A minibinder for a thermostable hemolysin from Congregibacter

An arginine stands out on the surface of this target, a thermostable hemolysin from Congregibacter. It sits on a strand, next to a loop histidine and near a helix that offers proline, methionine and several polar side chains. The first few residues of the chain complete the site.

The target sequence, which may be one domain of the protein: MNNFVFSMVDAASEDYAASVEFALAAYGSSPLQSIRQAFPSYACMYRHAKLAAVCGVRGANRGLFLEQFMEERADDYIARHEGSPVARSAIAELGAFYARSPALVPMFATQIEKMLGGQGYSHALVLSPSAAGTLADWCKERATMAVASDHRPGDPQEPKTLKVSVIALDA

The starting design, a 70-residue minibinder: LKKIKELKRKEVPVSPSDSQDEVDEKVDKALAEIFKNAPKGAMVDIKEIRQSPDGKTATIVYIVVTKESN

The predicted pose of the binder on its target:
């Protein structure tokens, strides 16, 4: 019997409000607007029928908030670096990642990649956090490109430089 | 290139008297070891976690996926 269930949850789902609340409880006081805003959908992991991890997912059709930290559109950046065009609709943005236990992070990250690939995404944008980050190890292992941006923090505890990592999704 | 899939099992000692939280903690430590010990570049896909009928073992069943030309 599998103790874990993985699903994508959007605003039409009865589980959406709980997913938003779970993410906001983890990041609700963050000064970064992209983390504080509700995402149109969440990748969710349940353990024993209880929510154990979430990650916000936003398609490029809904606007990519992380593009504000890039010098060009994400699809242009990827095409230039890969040498071939990428459909803007195949780019996802990830944020608001939280897992109840650090040990669950690699398993959840693998499932997110599988779910995004199954939905037709070829690339994901991730804000690369500081050493205290949530997906830092996954970004270090999987990112194929990164854009550093100078950022003027409103809070002294914010990092001075933000990094947008691009993950080319398998399959 | 073809991907090579290897099915593996890790047995985790637990106790019939363990609470669900205690079992989960032991399983989580084993999950961390599985991911830490995986070959570089491998994908690890956890397929099932089951507890034995006598309550003394939790088994993690997983697949390690590597590229043929590693």
């Amino acid at each position: 019997m599998n103790n874990f269930v993985f699903s994508m949850v959007d605003a039409a789902s009865e589980d959406y409000a709980a997913s938003v609340e779970f993410a906001l409880a983890a990041y609700g006081s963050s000064p970064l607007q992209s983390i504080r805003q509700a995402f149109p959908s969440y990748a969710c992991m349940y353990r024993h029928a209880k929510l154990a991890a979430v990650c916000g997912v936003r398609g490029a059709n809904r606007g990519l908030f992380l593009e504000q930290f890039m010098e060009e559109r994400a699809d242009d950046y990827i095409a230039r670096h890969e040498g071939s065009p990428v459909a803007r609709s195949a780019i996802a943005e990830l944020g608001a990642f939280y897992a109840r236990s650090p040990a669950l992070v690699p398993m959840f990250a693998t499932q997110i990649e599988k779910m995004l690939g199954g939905q037709g995404y070829s690339h994901a944008l991730v804000l690369s956090p500081s050493a205290a980050g949530t997906l830092a190890d996954w970004c270090k292992e999987r990112a194929t490109m990164a854009v550093a941006s100078d950022h003027r923090p409103g809070d002294p505890q914010e990092p001075k430089t933000l990094k947008v990592s691009v993950i080319a999704l398998d399959a | 290139l073809k991907k090579i899939k290897e099915l593996k099992r890790k047995e985790v000692p637990v106790s019939p008297s363990d609470s669900q939280d205690e079992v989960d903690e032991k399983v989580d430590k084993a999950l961390a070891e599985i991911f830490k010990n995986a070959p570089k570049g491998a994908m690890v896909d956890i397929k099932e976690i089951r507890q034995s009928p006598d309550g003394k073992t939790a088994t993690i069943v997983y697949i390690v996926v590597t590229k043929e030309s590693n």

All structures and binding effects described here are computed, and none has been measured.

The binder's first helix brings Gln20, Asp24 and Asp28 to the region around the target's Arg47 and His48, and Phe35 to the target's helix. The binder's second strand runs past that helix and on to the target's N-terminus. Each trial makes one substitution in the working design, meaning the best design so far, and is compared with it.

What is the expected affinity change for the Gln20Arg variant?

Result: None to speak of. The binder's Gln20 lies against the target's His48 and hydrogen bonds to it. Arginine keeps the contact but drops the bond, and another hydrogen bond, from binder Asp45 to target Gln111, also disappears. Neither seems essential. The working design keeps Gln20.

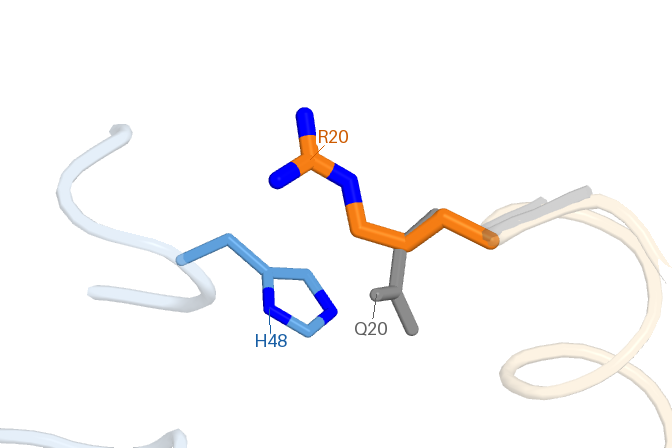
Gln20Arg beside the target's His48, with the old side chain in gray, the new one in orange and target residues in blue. Throughout, dashed lines are the polar contacts of just the one model drawn; only those that persist from model to model count as bonds in the text.

Is the Asp24Glu variant predicted to bind more strongly or more weakly?

Result: More weakly. Asp24, on the binder's first helix, forms a salt bridge with the target's Arg47 and a hydrogen bond with His48. Glutamate retains both and even rests against His48, so the contacts do not explain the decline. Perhaps the longer, more flexible side chain costs more to hold in place. Asp24 stays.

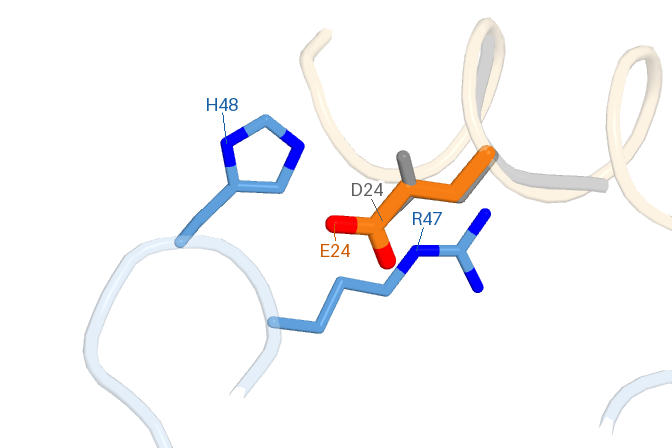
Asp24Glu with the target's Arg47 and His48.

Would Asp24Leu leave the binder holding the target any differently?

Result: Yes, far more weakly in the prediction. The variant has no reliable modelled placement on the target. Leucine resembles aspartate in shape but can form neither the salt bridge to the target's Arg47 nor the hydrogen bond to His48. Together with the glutamate result, this suggests that both charge and length matter. Asp24 is retained.

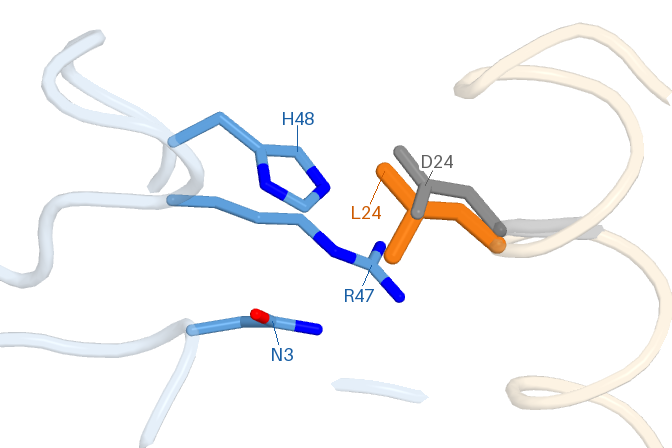
Asp24Leu laid onto the earlier design's pose, with the target's Asn3, Arg47 and His48.

Does Lys3Glu leave the predicted affinity intact?

Result: Yes, it is intact. Lys3, on the binder's first strand, only grazes the target's Asp170, and glutamate makes no lasting contact. Elsewhere, binder Ile49 gains a backbone hydrogen bond to target Asn2. Reversing a charge with so little effect suggests a peripheral position. Lys3 remains.

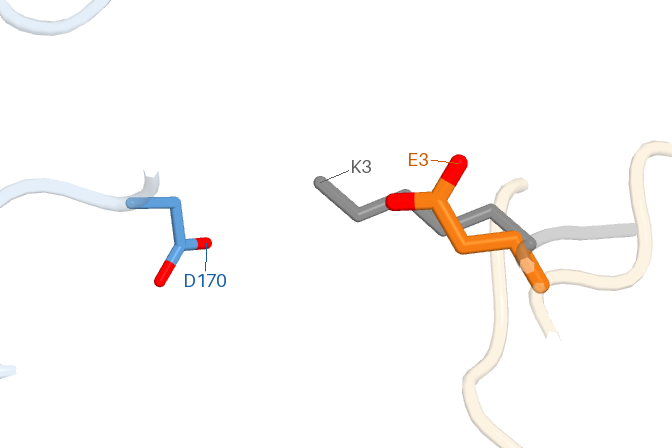
Lys3Glu near the target's Asp170.

Is modelled binding tighter or looser after Arg50Val?

Result: Neither, really. Arg50, on the binder's second strand, brushes the target's Met1, while valine has no consistent partner. Its neighbors pick up contacts, with Ile49 meeting target Asn2 and Gln51 hydrogen bonding to the backbone of target Met1, but these bring no clear benefit. The working design keeps Arg50.

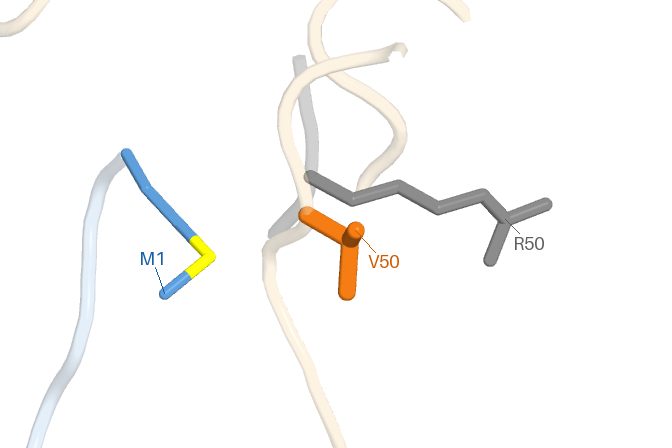
Arg50Val near the target's Met1.

What affinity change is expected from Asp28Thr?

Result: A large decrease. One helical turn beyond Asp24, the binder's Asp28 also forms a salt bridge with the target's Arg47, while hydrogen bonding to Ser101 and touching Ala103. With threonine, the complex cannot be modelled with confidence. A hydroxyl can hydrogen bond, but it is probably a poor replacement for a carboxylate facing arginine. Asp28 stays.

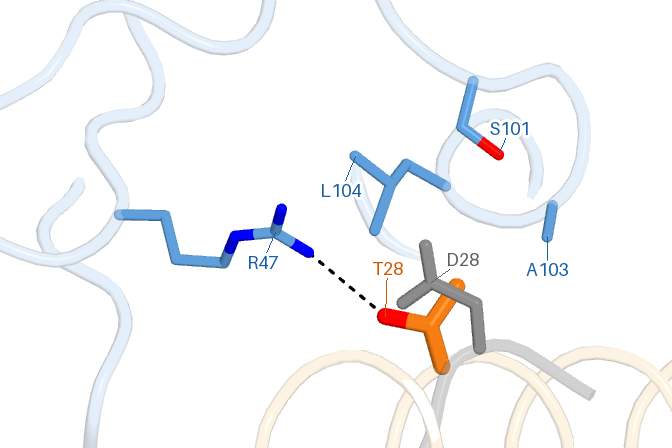
Asp28Thr among the target's Arg47, Ser101, Ala103 and Leu104.

Is computed binding stronger or weaker for Asp45Trp?

Result: Much weaker. From the binder's second strand, Asp45 reaches two residues of the target's helix, making a hydrogen bond with Gln111 and a salt bridge with Lys114. Tryptophan merely leans against Lys114. A broad aromatic surface apparently cannot make up for those polar interactions, and the substitution is set aside.

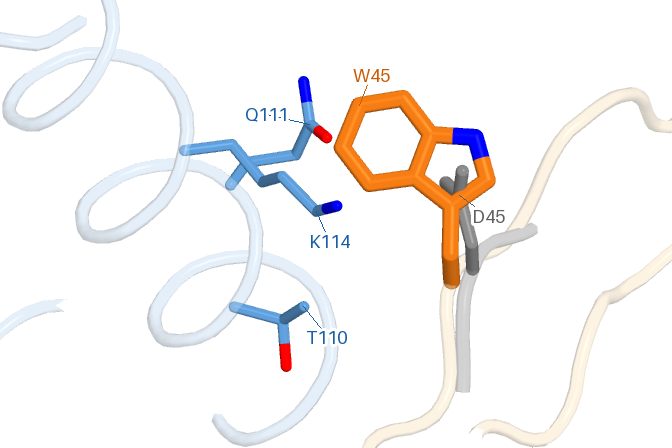
Asp45Trp with the target's Thr110, Gln111 and Lys114.

Would Phe35His change how the binder is predicted to bind?

Result: Yes, it is predicted to bind more strongly. Phe35, on the binder's first helix, covers the target's Pro106 and Met107, and histidine does the same. Nearby, binder Val44 gains a backbone hydrogen bond to target Thr110, while binder Asp45 loses its bond to target Gln111. The smaller, more polar ring may let the adjacent strand settle differently, though the contacts do not establish the cause. His35 enters the working design.

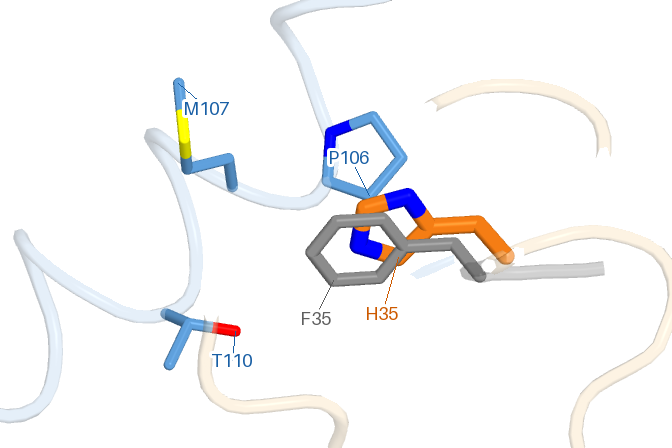
Phe35His with the target's Pro106, Met107 and Thr110.

Does the modelled affinity survive Asp45Ala intact?

Result: No, it drops sharply. The binder's Asp45 still holds its salt bridge to the target's Lys114 in the working design, and alanine is left without a stable contact. Binder Met43 and Val44 also let go of target Thr110. Since both a large and a small uncharged replacement fare badly, the charge pair likely anchors this end of the strand. Asp45 is kept.

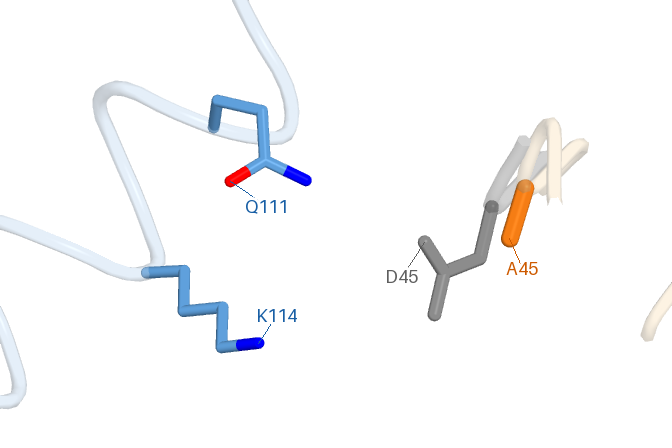
Asp45Ala with the target's Gln111 and Lys114.

Does the prediction show tighter or looser binding after Ile46Ala?

Result: Far looser. Ile46, on the binder's second strand, nestles against the target's Met107. Alanine still reaches that methionine but has much less hydrophobic surface to offer, which plausibly accounts for the loss. Binder Asp45 regains its bond to target Gln111, while binder Val44 loses its bond to target Thr110. Ile46 stays.

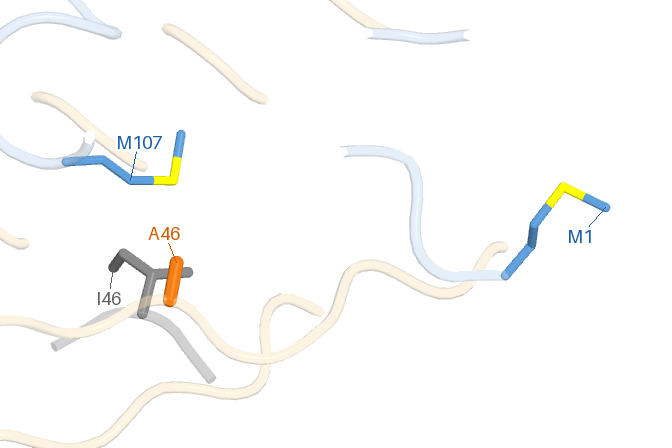
Ile46Ala with the target's Met1 and Met107.

What is the expected affinity change with Leu31Phe?

Result: A steep decrease. Leu31, on the binder's first helix, only skims the target's Ala103 and Leu104. Phenylalanine makes fuller contact, with the target's Phe4 and Leu104, but more contact need not mean a better fit. The rigid ring may crowd the interface or disturb the binder's own packing. Leu31 remains.

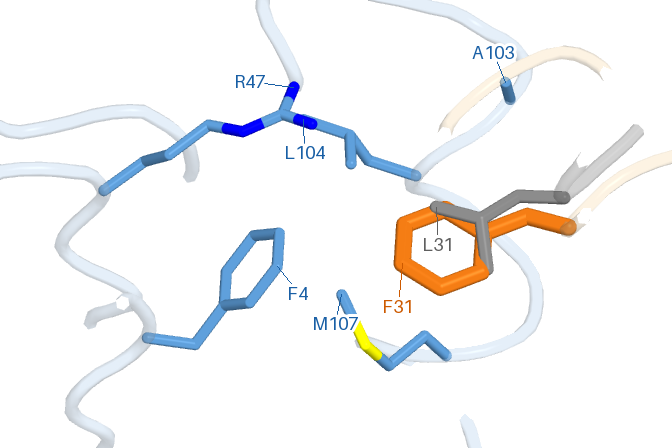
Leu31Phe among the target's Phe4, Arg47, Ala103, Leu104 and Met107.

Which word suits the predicted binding of Glu48His, stronger or weaker?

Result: Neither; it is about equal. Glu48, on the binder's second strand, makes glancing contact with the target's Met1, and histidine finds no regular partner. Like the binder's Arg50, this side chain seems to contribute little. The working design keeps Glu48.

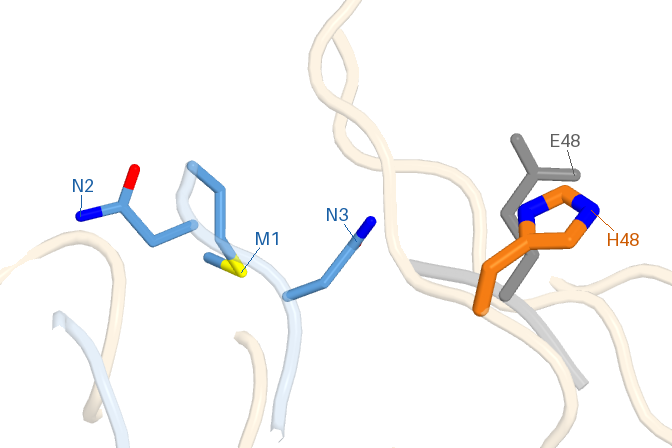
Glu48His near the target's Met1, Asn2 and Asn3.

Would Asp28Ile make any difference to computed binding?

Result: Yes, it becomes far weaker. As with threonine, no dependable bound arrangement emerges. Isoleucine cannot reproduce the aspartate's salt bridge to the target's Arg47 or its hydrogen bond to Ser101. Lost charge is the likeliest shared cause, although both replacements also branch at the beta carbon, which helices tend to disfavor. Asp28 is retained.

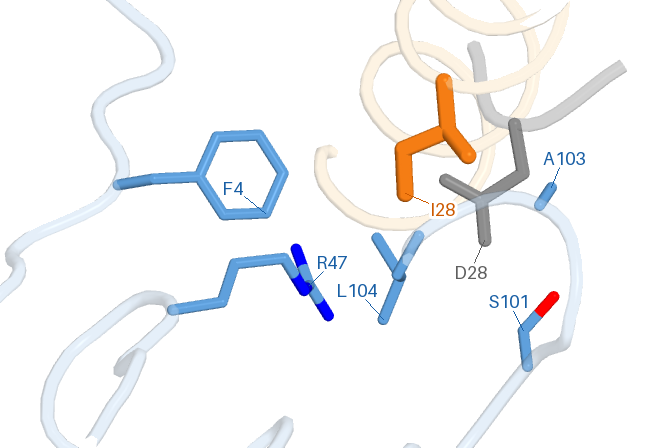
Asp28Ile among the target's Phe4, Arg47, Ser101, Ala103 and Leu104.

Is affinity predicted to stay intact with Ile46Glu?

Result: No, it falls a long way. Glutamate preserves the isoleucine's contact with the target's Met107 and adds one with Met1, and binder Lys47 gains a backbone hydrogen bond with that same Met1. Yet the carboxylate lies beside methionines, which cannot balance its charge. Read alongside alanine, this suggests that the position needs nonpolar bulk. Ile46 stays.

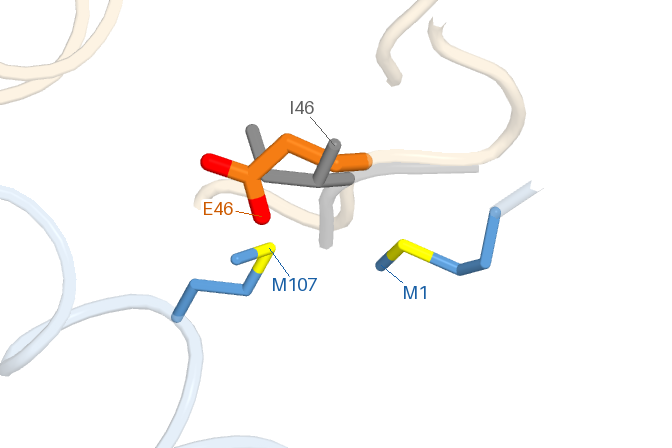
Ile46Glu with the target's Met1 and Met107.

Should we expect tighter or looser binding after Ile49Val?

Result: Tighter, in the prediction. Ile49, on the binder's second strand, rests on the target's Phe4. Valine keeps that contact, touches target Asn3, and uses its backbone to hydrogen bond with target Asn2 and the backbone of Asn3. Along the strand, binder Lys47 makes a backbone hydrogen bond to target Asn2, binder Glu48 meets the same residue, and binder Asp45 recovers its bond to target Gln111. Removing one methyl group may let the strand draw closer to the target's N-terminus. Val49 joins His35 in the working design.

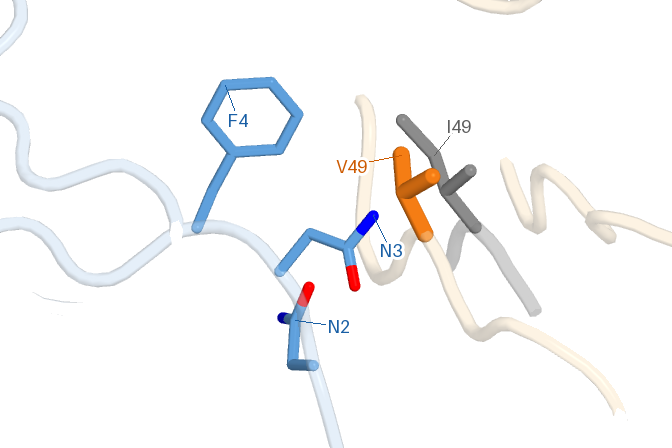
Ile49Val with the target's Asn2, Asn3 and Phe4.

What change in affinity is predicted for Leu31Trp?

Result: A large decrease. The binder's Leu31 now lightly touches the target's Ala103, Leu104 and Met107. With tryptophan there, the model finds no convincing way to seat the binder. Both aromatic replacements do poorly, so the space probably has no room for a large ring. Leu31 is kept.

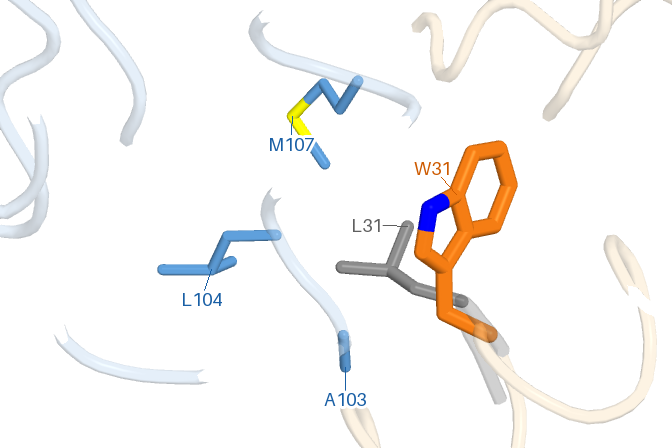
Leu31Trp with the target's Ala103, Leu104 and Met107.

Does Val49Met make the modelled binding stronger or weaker?

Result: Much weaker. Methionine still meets the target's Phe4 and stretches to Met107, but the valine's backbone bonds to target Asn2 and Asn3 vanish. So do the hydrogen bonds from binder Lys47 to target Asn2 and from binder Gln51 to target Asn3. A longer side chain may hold the chains apart, consistent with valine outperforming isoleucine. Val49 remains.

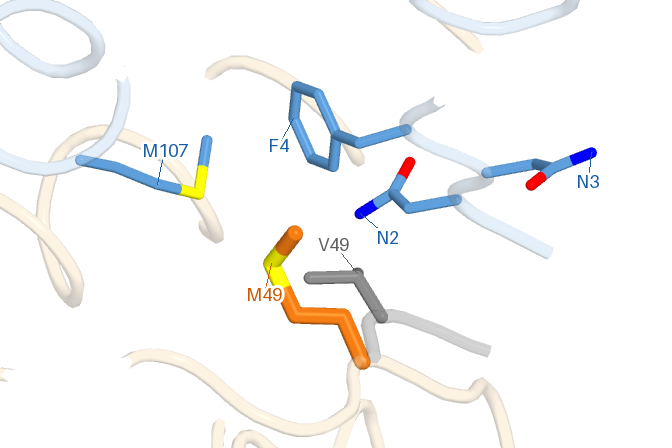
Val49Met with the target's Asn2, Asn3, Phe4 and Met107.

Would His35Ala alter the predicted hold on the target?

Result: Yes, it weakens. The binder's His35 spans the target's Pro106 and Met107, whereas alanine reaches only Pro106. Farther away, binder Gln51 loses its hydrogen bond to target Asn3. Although histidine improves on phenylalanine, smaller is not always better, and the position seems to need enough side chain to reach the methionine. His35 stays.

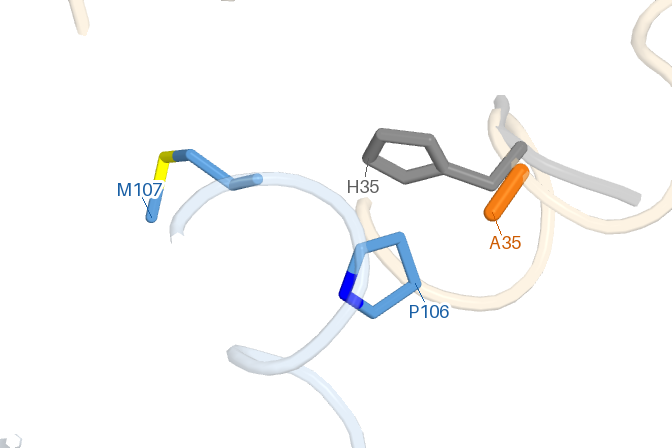
His35Ala with the target's Pro106 and Met107.

The best design overall carries Phe35His + Ile49Val. It is predicted to bind far better than the starting design, with a confidently modelled interface.

The final sequence: LKKIKELKRKEVPVSPSDSQDEVDEKVDKALAEIHKNAPKGAMVDIKEVRQSPDGKTATIVYIVVTKESN

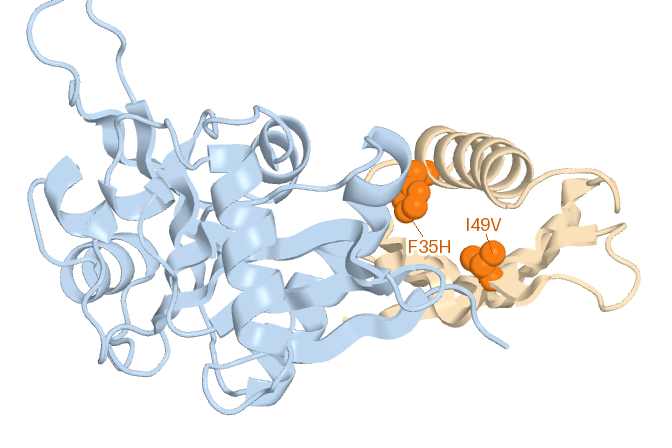
The final complex, with the target in pale blue, the binder in pale orange and the side chains that differ from the start as orange spheres.

So what does this target want from a binder? The predictions favor aspartates at binder positions 24 and 28, facing the target's Arg47, and another at 45, facing the target's Lys114. Every uncharged replacement tried at these positions is very costly, and at 24 even glutamate falls short.

Around the target's Met107 and Phe4, the predictions favor carefully sized side chains on the binder: leucine at 31, histidine at 35, isoleucine at 46 and a compact valine at 49, where the backbone can bond to the target's N-terminus. Binder positions 3, 20, 48 and 50 each tolerate the one substitution tried, although the binder's Lys3 and Lys67 form salt bridges with the target's Asp170 in the final model. The changes to avoid are removing any of the anchoring aspartates, placing a large aromatic at 31, putting alanine at 35 or 46, introducing an acid at 46, and lengthening the side chain at 49.